Designing an antibody Fv against a UPF0175 family protein

A tryptophan on a helix near the C-terminus is the most distinctive residue of this site on the target, a UPF0175 family protein from a Chloroflexota bacterium. All structures and binding changes here are computed predictions, unconfirmed by experiment.

Target sequence: MIEQWQLNQVVKLSQQQPDLVSRAFDDFFHAHNDLWYAVVVGAYLDREINLGRAAELLGLSRAELQKRFATQGIPLRLGAQDIQDARAELQAIESWRQL

Starting design: VH: QVQLQQPGAELVKPGTSMKLSCKASGYTFTDYPMHWVKQRPGQGLEWIGMINPDTGKTKYNENFKSKATLTVDKSSSTAYMQFSSLTSEDSAVYYCVRLLLSSGTGIIALDYWGQGTTLTVSS VL: DIVLTQSPASLAVSLGQRATISCRASESAILSGVNLLHWYQQKPGQPPKLLIFRASLLASGIPVRFSGSGSRTDFTLTINPVEADDVATYYCHQLARLPTTFGSGTKLEIK

This is the structural model for those sequences.
């Protein structure tokens, strides 16, 4: 069972030794992809990150994550940044098609 | 199921012209640009140019403008690269590569590569 | 032209450990607000295979032990944990500007 003092010390250590903590988190979440997914979805639901950022963190396209959310019953939330990201994607595609 | 079929090897003499083929299947040929890439043995990847198979419009790397001509045959879903006056410097593996442009998946990348044609220019 | 500088040129990593490969672009690899920096794996006698597109998105069928990060000019490919099947040369590639260009490659070996 994780205790609050353990989490508090990890937060403190992340400020004092950021490379150590960052590397350990990367290794941990690479080994525990289901947990990584849950953390990212939780951050999205808590409005800490938008849909586009959640997709990027999971290595998925926005469309693929939307499909998973629909299957899982997770509510889709689109803000101004999500719309701008979708427009940027289409503009990049069109730039290559016009060549 | 996407396939880009290229001949495995071609042996030709210096000074000749040669046309390399790339036959596409498993997708709508005219939907996506076709790119060509050169790789000399033990060396990196060098972009030659691209063709829009719907319009026939091309873009070339300046280093290849006088060497290569890109064309397509829509009816056979085949892209071609023709060399002018081959030299030993043209010996390399040549790849055709599809540029996938997909809003559904968000892919904007050279996603499918042919197996490559090993061109040897030798007397 | 955008020059892509990869480091290191070669890398030896023990099985189960982490490999980190960097790619630095001489100019921004952004087109219309999208990072068009991609990573490829190439094994001897095979064409390059797309691993990561748009800096951080996994191509179909690529295991999650491959990941990418970065934006604009500084990009990283991470392989964690490294497996024997990962012995290959890795290339970054930018699609933001013509001529589209590749990095010089990083050869990964097992120690």
């Amino acid at each position: 069972m994780i205790e609050q003092w353990q989490l508090n010390q990890v937060v403190k250590l992340s400020q004092q030794q950021p490379d150590l903590v960052s590397r350990a988190f990367d290794d941990f979440f690479h080994a525990h992809n289901d947990l990584w997914y849950a953390v990212v979805v939780g951050a999205y639901l808590d409005r800490e990150i938008n849909l586009g950022r959640a997709a990027e963190l999971l290595g998925l396209s926005r469309a693929e994550l939307q499909k998973r959310f629909a299957t899982q019953g997770i509510p889709l939330r689109l803000g101004a940044q999500d719309i701008q990201d979708a427009r940027a994607e289409l503009q990049a595609i069109e730039s290559w098609r016009q060549l | 199921q996407v396939q880009l079929q290229q001949p495995g090897a071609e042996l030709v003499k210096p000074g000749t012209s040669m046309k390399l083929s790339c036959k596409a299947s498993g997708y709508t040929f005219t939907d996506y640009p076709m790119h060509w890439v050169k790789q000399r043995p033990g060396q990196g990847l060098e972009w030659i140019g691209m063709i829009n198979p719907d319009t026939g419009k091309t873009k070339y790397n300046e280093n290849f403008k006088s060497k290569a001509t890109l064309t397509v045959d829509k009816s056979s879903s085949t892209a071609y690269m023709q060399f002018s006056s081959l030299t030993s410097e043209d010996s390399a593996v040549y790849y055709c590569v599809r540029l996938l442009l997909s809003s559904g998946t968000g892919i904007i990348a050279l996603d499918y590569w042919g197996q490559g044609t090993t061109l040897t220019v030798s007397s | 032209d955008i020059v892509l500088t990869q480091s290191p040129a070669s890398l030896a990593v023990s099985l189960g450990q982490r490999a980190t490969i960097s790619c630095r672009a001489s100019e921004s690899a952004i087109l219309s607000g999208v990072n068009l920096l991609h990573w490829y794996q190439q094994k001897p006698g095979q064409p390059p295979k797309l691993l990561i597109f748009r800096a951080s998105l996994l191509a179909s069928g690529i295991p999650v032990r491959f990941s990418g990060s970065g934006s604009r000019t500084d990009f990283t490919l991470t392989i964690n944990p490294v497996e024997a099947d990962d012995v290959a040369t890795y290339y970054c590639h930018q699609l933001a500007r013509l001529p589209t260009t590749f990095g010089s490659g990083t050869k990964l070996e097992i120690k």

The prefixes H: and L: mark the binder's heavy and light chains, and unprefixed residues belong to the target. Numbering runs sequentially along each chain, without an antibody scheme. Each design modifies the running best, initially the starting design.

What happens with H:L99I and H:I108D in CDR-H3, where the leucine rests against Trp96 and the isoleucine against Ile93?

Prediction: The effect is strongly negative, and no reliable complex is modelled. A charge beside nonpolar Ile93 and a differently branched side chain beside Trp96 could both be costly.

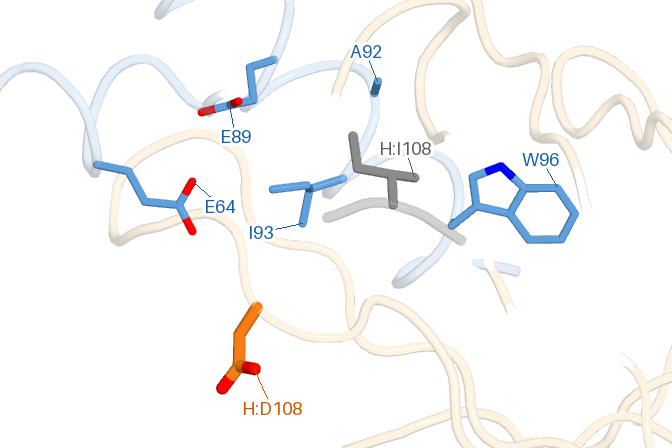
H:I108D is overlaid on the earlier pose near Ala92, Ile93 and Trp96, with the old side chain gray, the new one orange and target residues blue. Here and below, any dashes link polar atoms that lie close in one sampled model; the description keeps to bonds found in a majority of the models.

In the same loop, H:Ser102 grazes Ile93, and H:Gly106 grazes Ser61 and Glu89. What do H:S102P and H:G106P do?

Prediction: They have a large negative effect, leaving the binding mode uncertain. Little direct contact is at stake, so proline may be restricting the loop's shape.

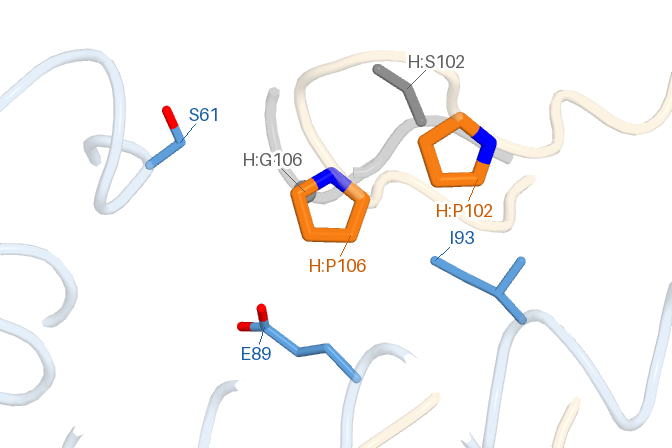
H:S102P and H:G106P are shown with Ser61, Glu89 and Ile93.

In CDR-L2, L:Ser56 brushes Glu56 and Gly59, while L:Leu57 lies against Gly59 and Leu60. How do L:S56V and L:L57V fare?

Prediction: The effect is positive, and this design becomes the running best. L:Val56 sits against Glu56, and L:Val57 meets Leu60 and Ser61. Compact branched side chains may fit this target loop more closely, though neither substitution can be credited alone.

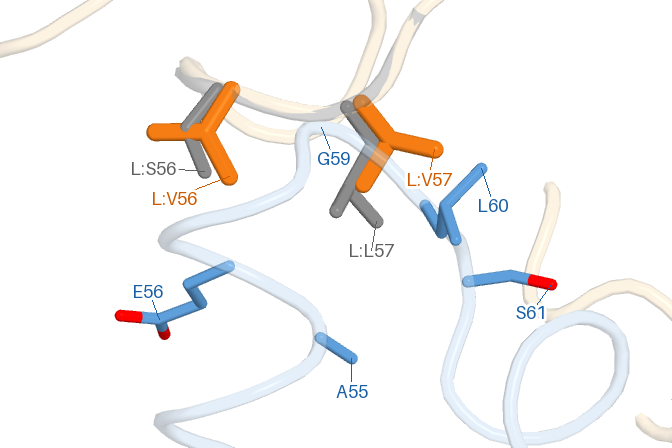
L:S56V and L:L57V appear beside Glu56, Gly59, Leu60 and Ser61.

Neighbouring L:Leu58 makes a backbone-to-backbone hydrogen bond with Gly59. What follows from L:L58R?

Prediction: A positive effect is computed, and the arginine is carried forward. It keeps the Gly59 bond and adds a hydrogen bond to the backbone of the target's Leu58. A long side chain that donates hydrogen bonds plausibly suits this exposed backbone.

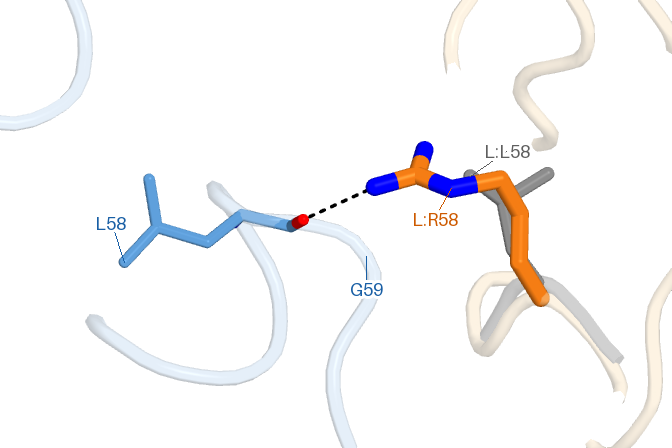
L:L58R is shown with the target's Leu58 and Gly59.

H:Ser102 and H:Gly104 only just reach Ile93 and Ala63, respectively. What is expected from H:S102N with H:G104Y?

Prediction: The effect is about neutral, so neither is kept. The tyrosine leans on Ala63, the asparagine remains marginal, and L:Val34 gains contact with Glu89. The contacts do not explain the lack of benefit.

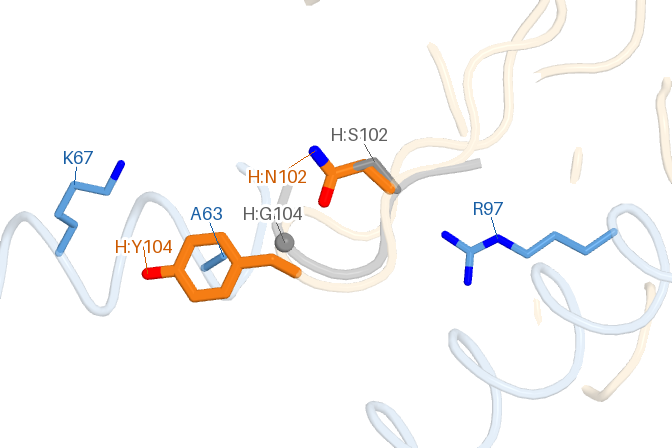
H:S102N and H:G104Y are drawn with Ala63, Lys67 and Arg97.

How does the design respond to H:T105Y, at a CDR-H3 threonine that now skims Ser61?

Prediction: Computed binding is essentially unchanged, and the running best stands. The tyrosine meets Ala63 and hydrogen-bonds to Lys67. Elsewhere, H:Ile108 reaches Trp96, L:Val34 reaches Glu89, and framework L:Arg18 bonds to the Arg23 backbone. Extra contacts evidently need not improve a design.

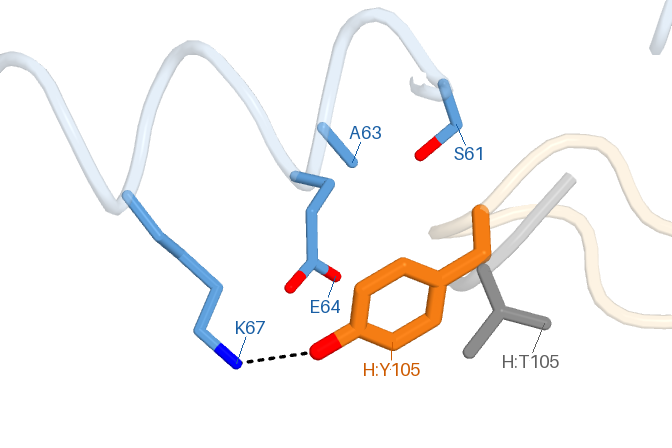
H:T105Y appears with Ser61, Ala63, Glu64 and Lys67.

H:Leu99 contacts Trp96, L:Ser32 in CDR-L1 contacts Gln91 and Ala92, and L:Val57 contacts Leu60 and Ser61. What comes of H:L99D, L:S32L and L:V57S?

Prediction: The result is sharply negative, with no dependable placement on the target. Charge beside the tryptophan, crowding at Ala92 and lost packing at Leu60 are all possible causes.

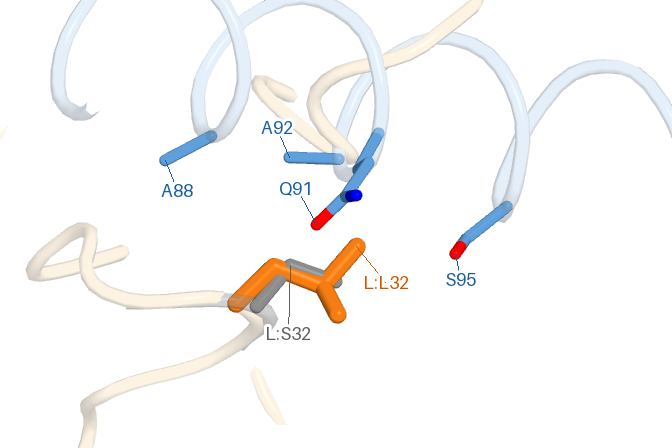
L:S32L is overlaid on the earlier pose near Gln91 and Ala92.

What about H:L99M and L:V57T, again facing Trp96 and the Leu60 loop, together with L:L36K, at a CDR-L1 leucine that grazes Trp96?

Prediction: A large negative effect results, and the modelled binding mode is unreliable. Lysine may bring charge into the tryptophan's nonpolar surroundings, but its role cannot be separated from the others.

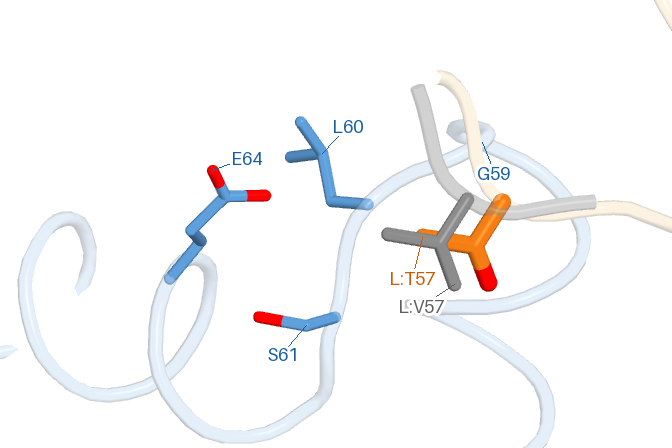
L:V57T is shown with Gly59, Leu60, Ser61 and Glu64.

H:Lys57 in CDR-H2 lightly touches the target's terminal Leu99, as H:Thr105 does Ser61. What do H:K57W and H:T105S change?

Prediction: The effect is roughly neutral, and both are left behind. The new tryptophan rests on the target's Leu99, the serine still skims Ser61, and L:Val34 meets Glu89. Covering a possibly mobile chain end may be worth little.

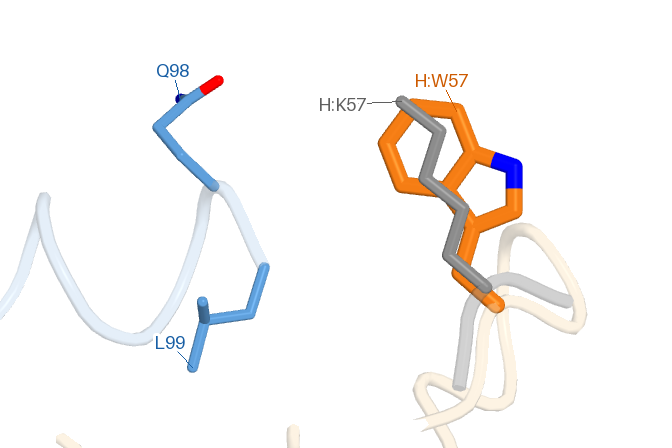
H:K57W appears beside the target's Gln98 and Leu99.

L:Arg54 in CDR-L2 forms a salt bridge with Glu89. What if L:R54I is combined with H:L99F at Trp96 and L:S32T at Gln91 and Ala92?

Prediction: The combination is strongly negative and yields no convincing complex. Isoleucine cannot form the salt bridge, and phenylalanine may crowd Trp96, although no substitution is isolated.

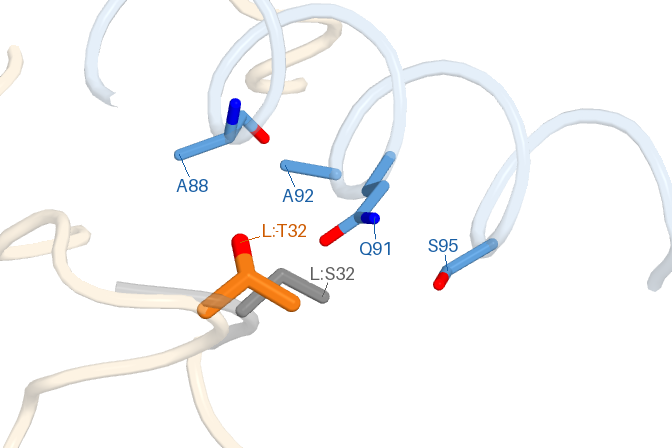
L:S32T is overlaid on the earlier pose near Ala88, Gln91, Ala92 and Ser95.

H:Leu99 and CDR-L3's L:Leu95 both flank Trp96, the latter also bonding to it through its backbone, while L:Leu31 in CDR-L1 brushes Ala92, Ser95 and Trp96. How do H:L99I, L:L31V and L:L95V fare?

Prediction: Their effect is very negative, with the binder's position unresolved. All remain hydrophobic, which suggests that length and branching also matter here.

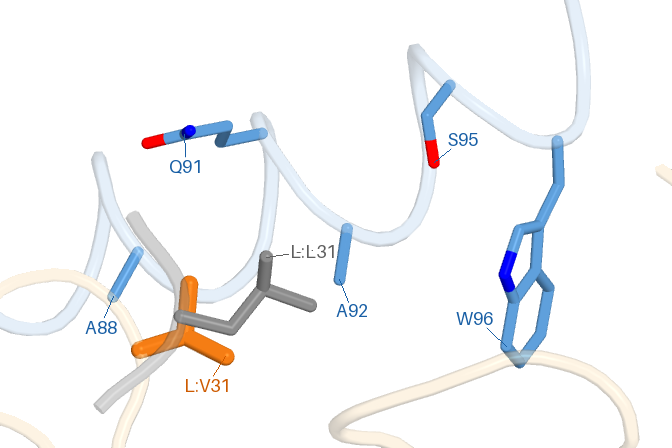
L:L31V is drawn with Ala92, Ser95 and Trp96.

What does H:L99D do by itself, replacing the leucine against Trp96?

Prediction: It is strongly negative, and no trustworthy pose emerges. This substitution alone suffices, probably because it trades nonpolar packing for a carboxylate that is costly to remove from water.

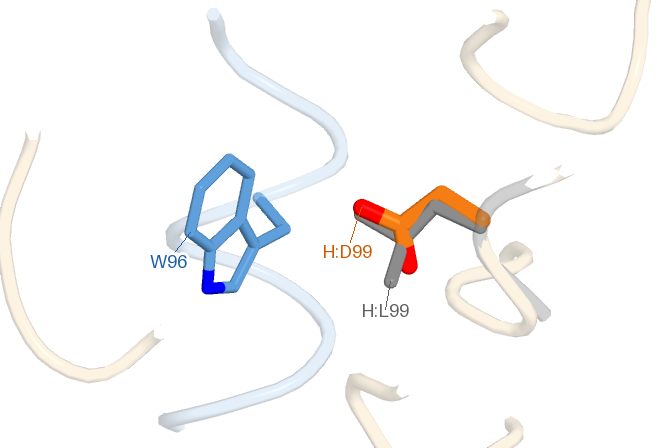
H:L99D is overlaid on the earlier pose beside Trp96.

H:Asn52 in CDR-H2 makes glancing contact with the target's Arg97 and Leu99, as H:Thr105 does with Ser61 and L:Leu31 with Ala92, Ser95 and Trp96. What results from H:N52R, H:T105Y and L:L31M?

Prediction: The effect is positive, and all three enter the running best. H:Arg52 hydrogen-bonds to the Gln98 backbone and lies against the target's Leu99, which H:Met50 no longer packs against. H:Tyr105 meets Ala63, and L:Met31 settles against Ala92 and Trp96. H:Ile108 also gains Trp96, and L:Val34 gains Glu89. Since H:T105Y alone is neutral, the benefit probably involves arginine's reach, methionine's flexibility or the combination.

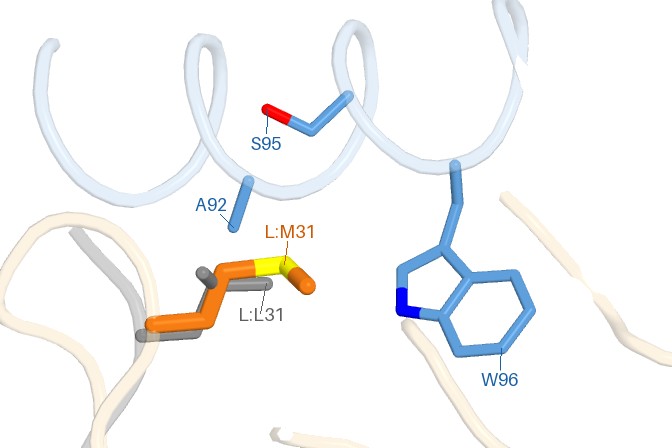
L:L31M is shown with Ala92, Ser95 and Trp96.

H:Ile108 now nestles against Ala92, Ile93 and Trp96, and L:Arg58 bonds to the target backbone at Leu58 and Gly59. What do H:I108M and L:R58Q do?

Prediction: A steeply negative effect follows, without a credible bound structure. Methionine may fit the helix poorly, or the shorter glutamine may miss arginine's side-chain hydrogen bond.

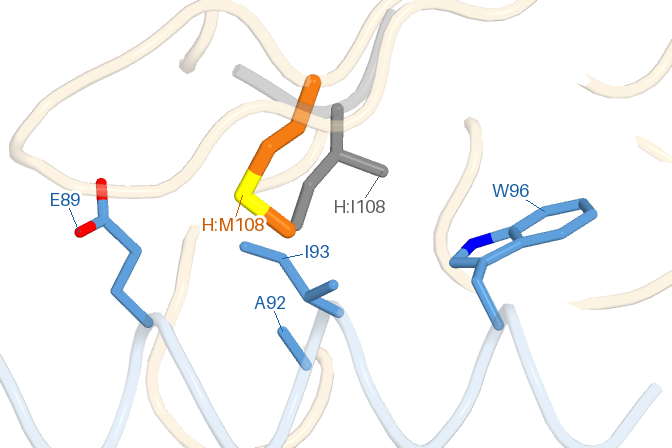
H:I108M appears with Glu89, Ala92, Ile93 and Trp96.

What happens when H:L99E replaces the leucine beside Trp96?

Prediction: The effect is heavily negative, and the model cannot place the binder with confidence. Glutamate's extra length over aspartate brings no rescue, consistent with a pocket unsuited to charge.

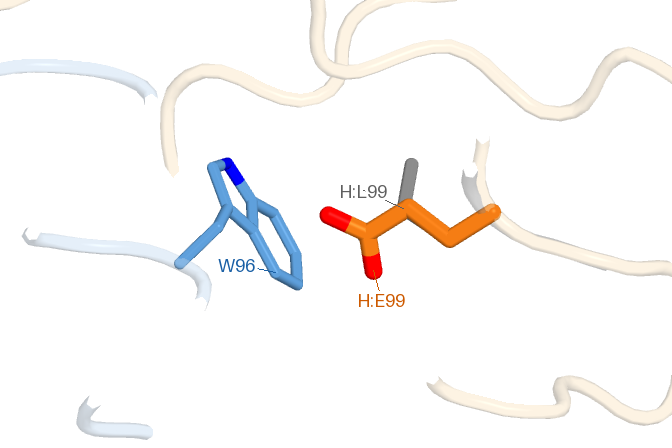
H:L99E is overlaid on the earlier pose next to Trp96.

L:Met31 contacts Ala92 and Trp96, while L:Val57 and L:Arg58 line the target from Leu58 to Ser61. How do L:M31L, L:V57N and L:R58L turn out?

Prediction: They are strongly negative, giving no reliable docked arrangement. Both leucines are tolerated in earlier designs, so the polar asparagine facing Leu60 is a suspect, though the reversions may contribute.

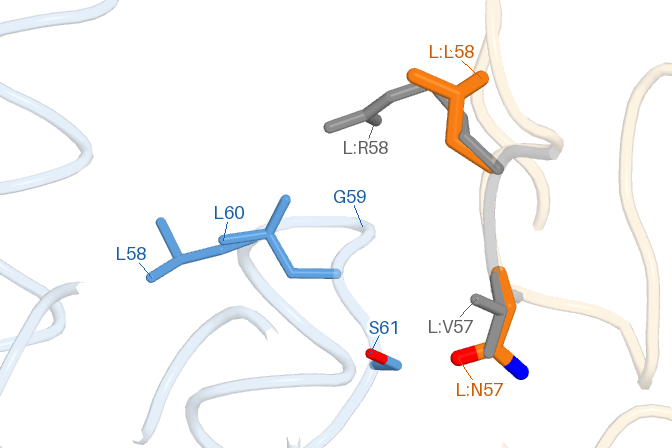
L:V57N and L:R58L are drawn with the target's Leu58, Gly59, Leu60 and Ser61.

L:Val56 rests against Glu56. What is the effect of L:V56T?

Prediction: It is about neutral, and valine stays. Threonine keeps the Glu56 contact, and H:Lys57 gains contact with the target's Leu99. Shape may matter more than polarity beside this glutamate.

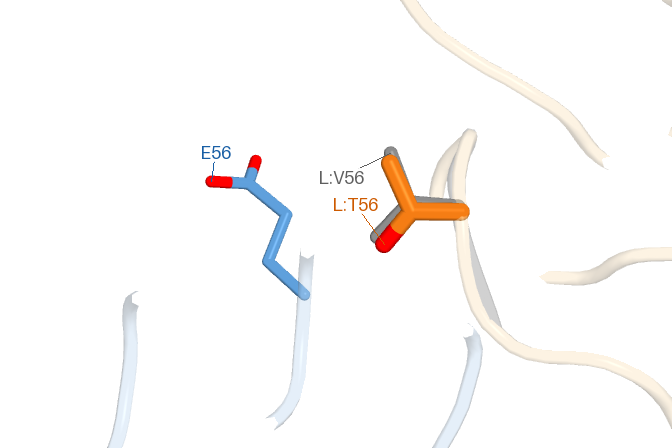
L:V56T is shown beside Glu56.

The best design overall carries H:N52R, H:T105Y, L:L31M, L:S56V, L:L57V and L:L58R. Their combined predicted effect relative to the start is strongly positive, and the interface is modelled with moderate confidence.

Final design: VH: QVQLQQPGAELVKPGTSMKLSCKASGYTFTDYPMHWVKQRPGQGLEWIGMIRPDTGKTKYNENFKSKATLTVDKSSSTAYMQFSSLTSEDSAVYYCVRLLLSSGYGIIALDYWGQGTTLTVSS VL: DIVLTQSPASLAVSLGQRATISCRASESAIMSGVNLLHWYQQKPGQPPKLLIFRAVVRASGIPVRFSGSGSRTDFTLTINPVEADDVATYYCHQLARLPTTFGSGTKLEIK

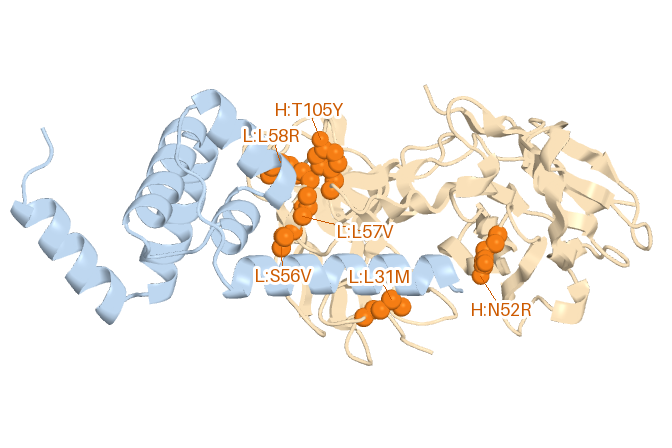
The final complex shows the target in pale blue and the binder in pale orange, with substituted side chains as orange spheres.

The predictions favor a closely fitted, largely nonpolar pocket for Trp96, lined by H:His35, H:Met50, H:Leu99, H:Leu101, H:Ile108, L:Met31, L:Leu95 and L:Leu98. Along the target from Glu56 to Ser61, they favor valine or threonine at L:56, valine at L:57 and arginine at L:58. The best design also reaches the Gln98 backbone with H:Arg52 and retains salt bridges from L:Arg54 to Glu89 and from L:Arg18 to Asp26 and Asp27.

Added aromatic rings at H:57, H:104 or H:105 show no clear predicted benefit of their own. The clearest thing to avoid is an acidic residue at H:99. Combined substitutions also argue, less directly, against prolines in CDR-H3, polar residues at L:57, and replacing H:Leu99 or H:Ile108 even with another hydrophobic side chain.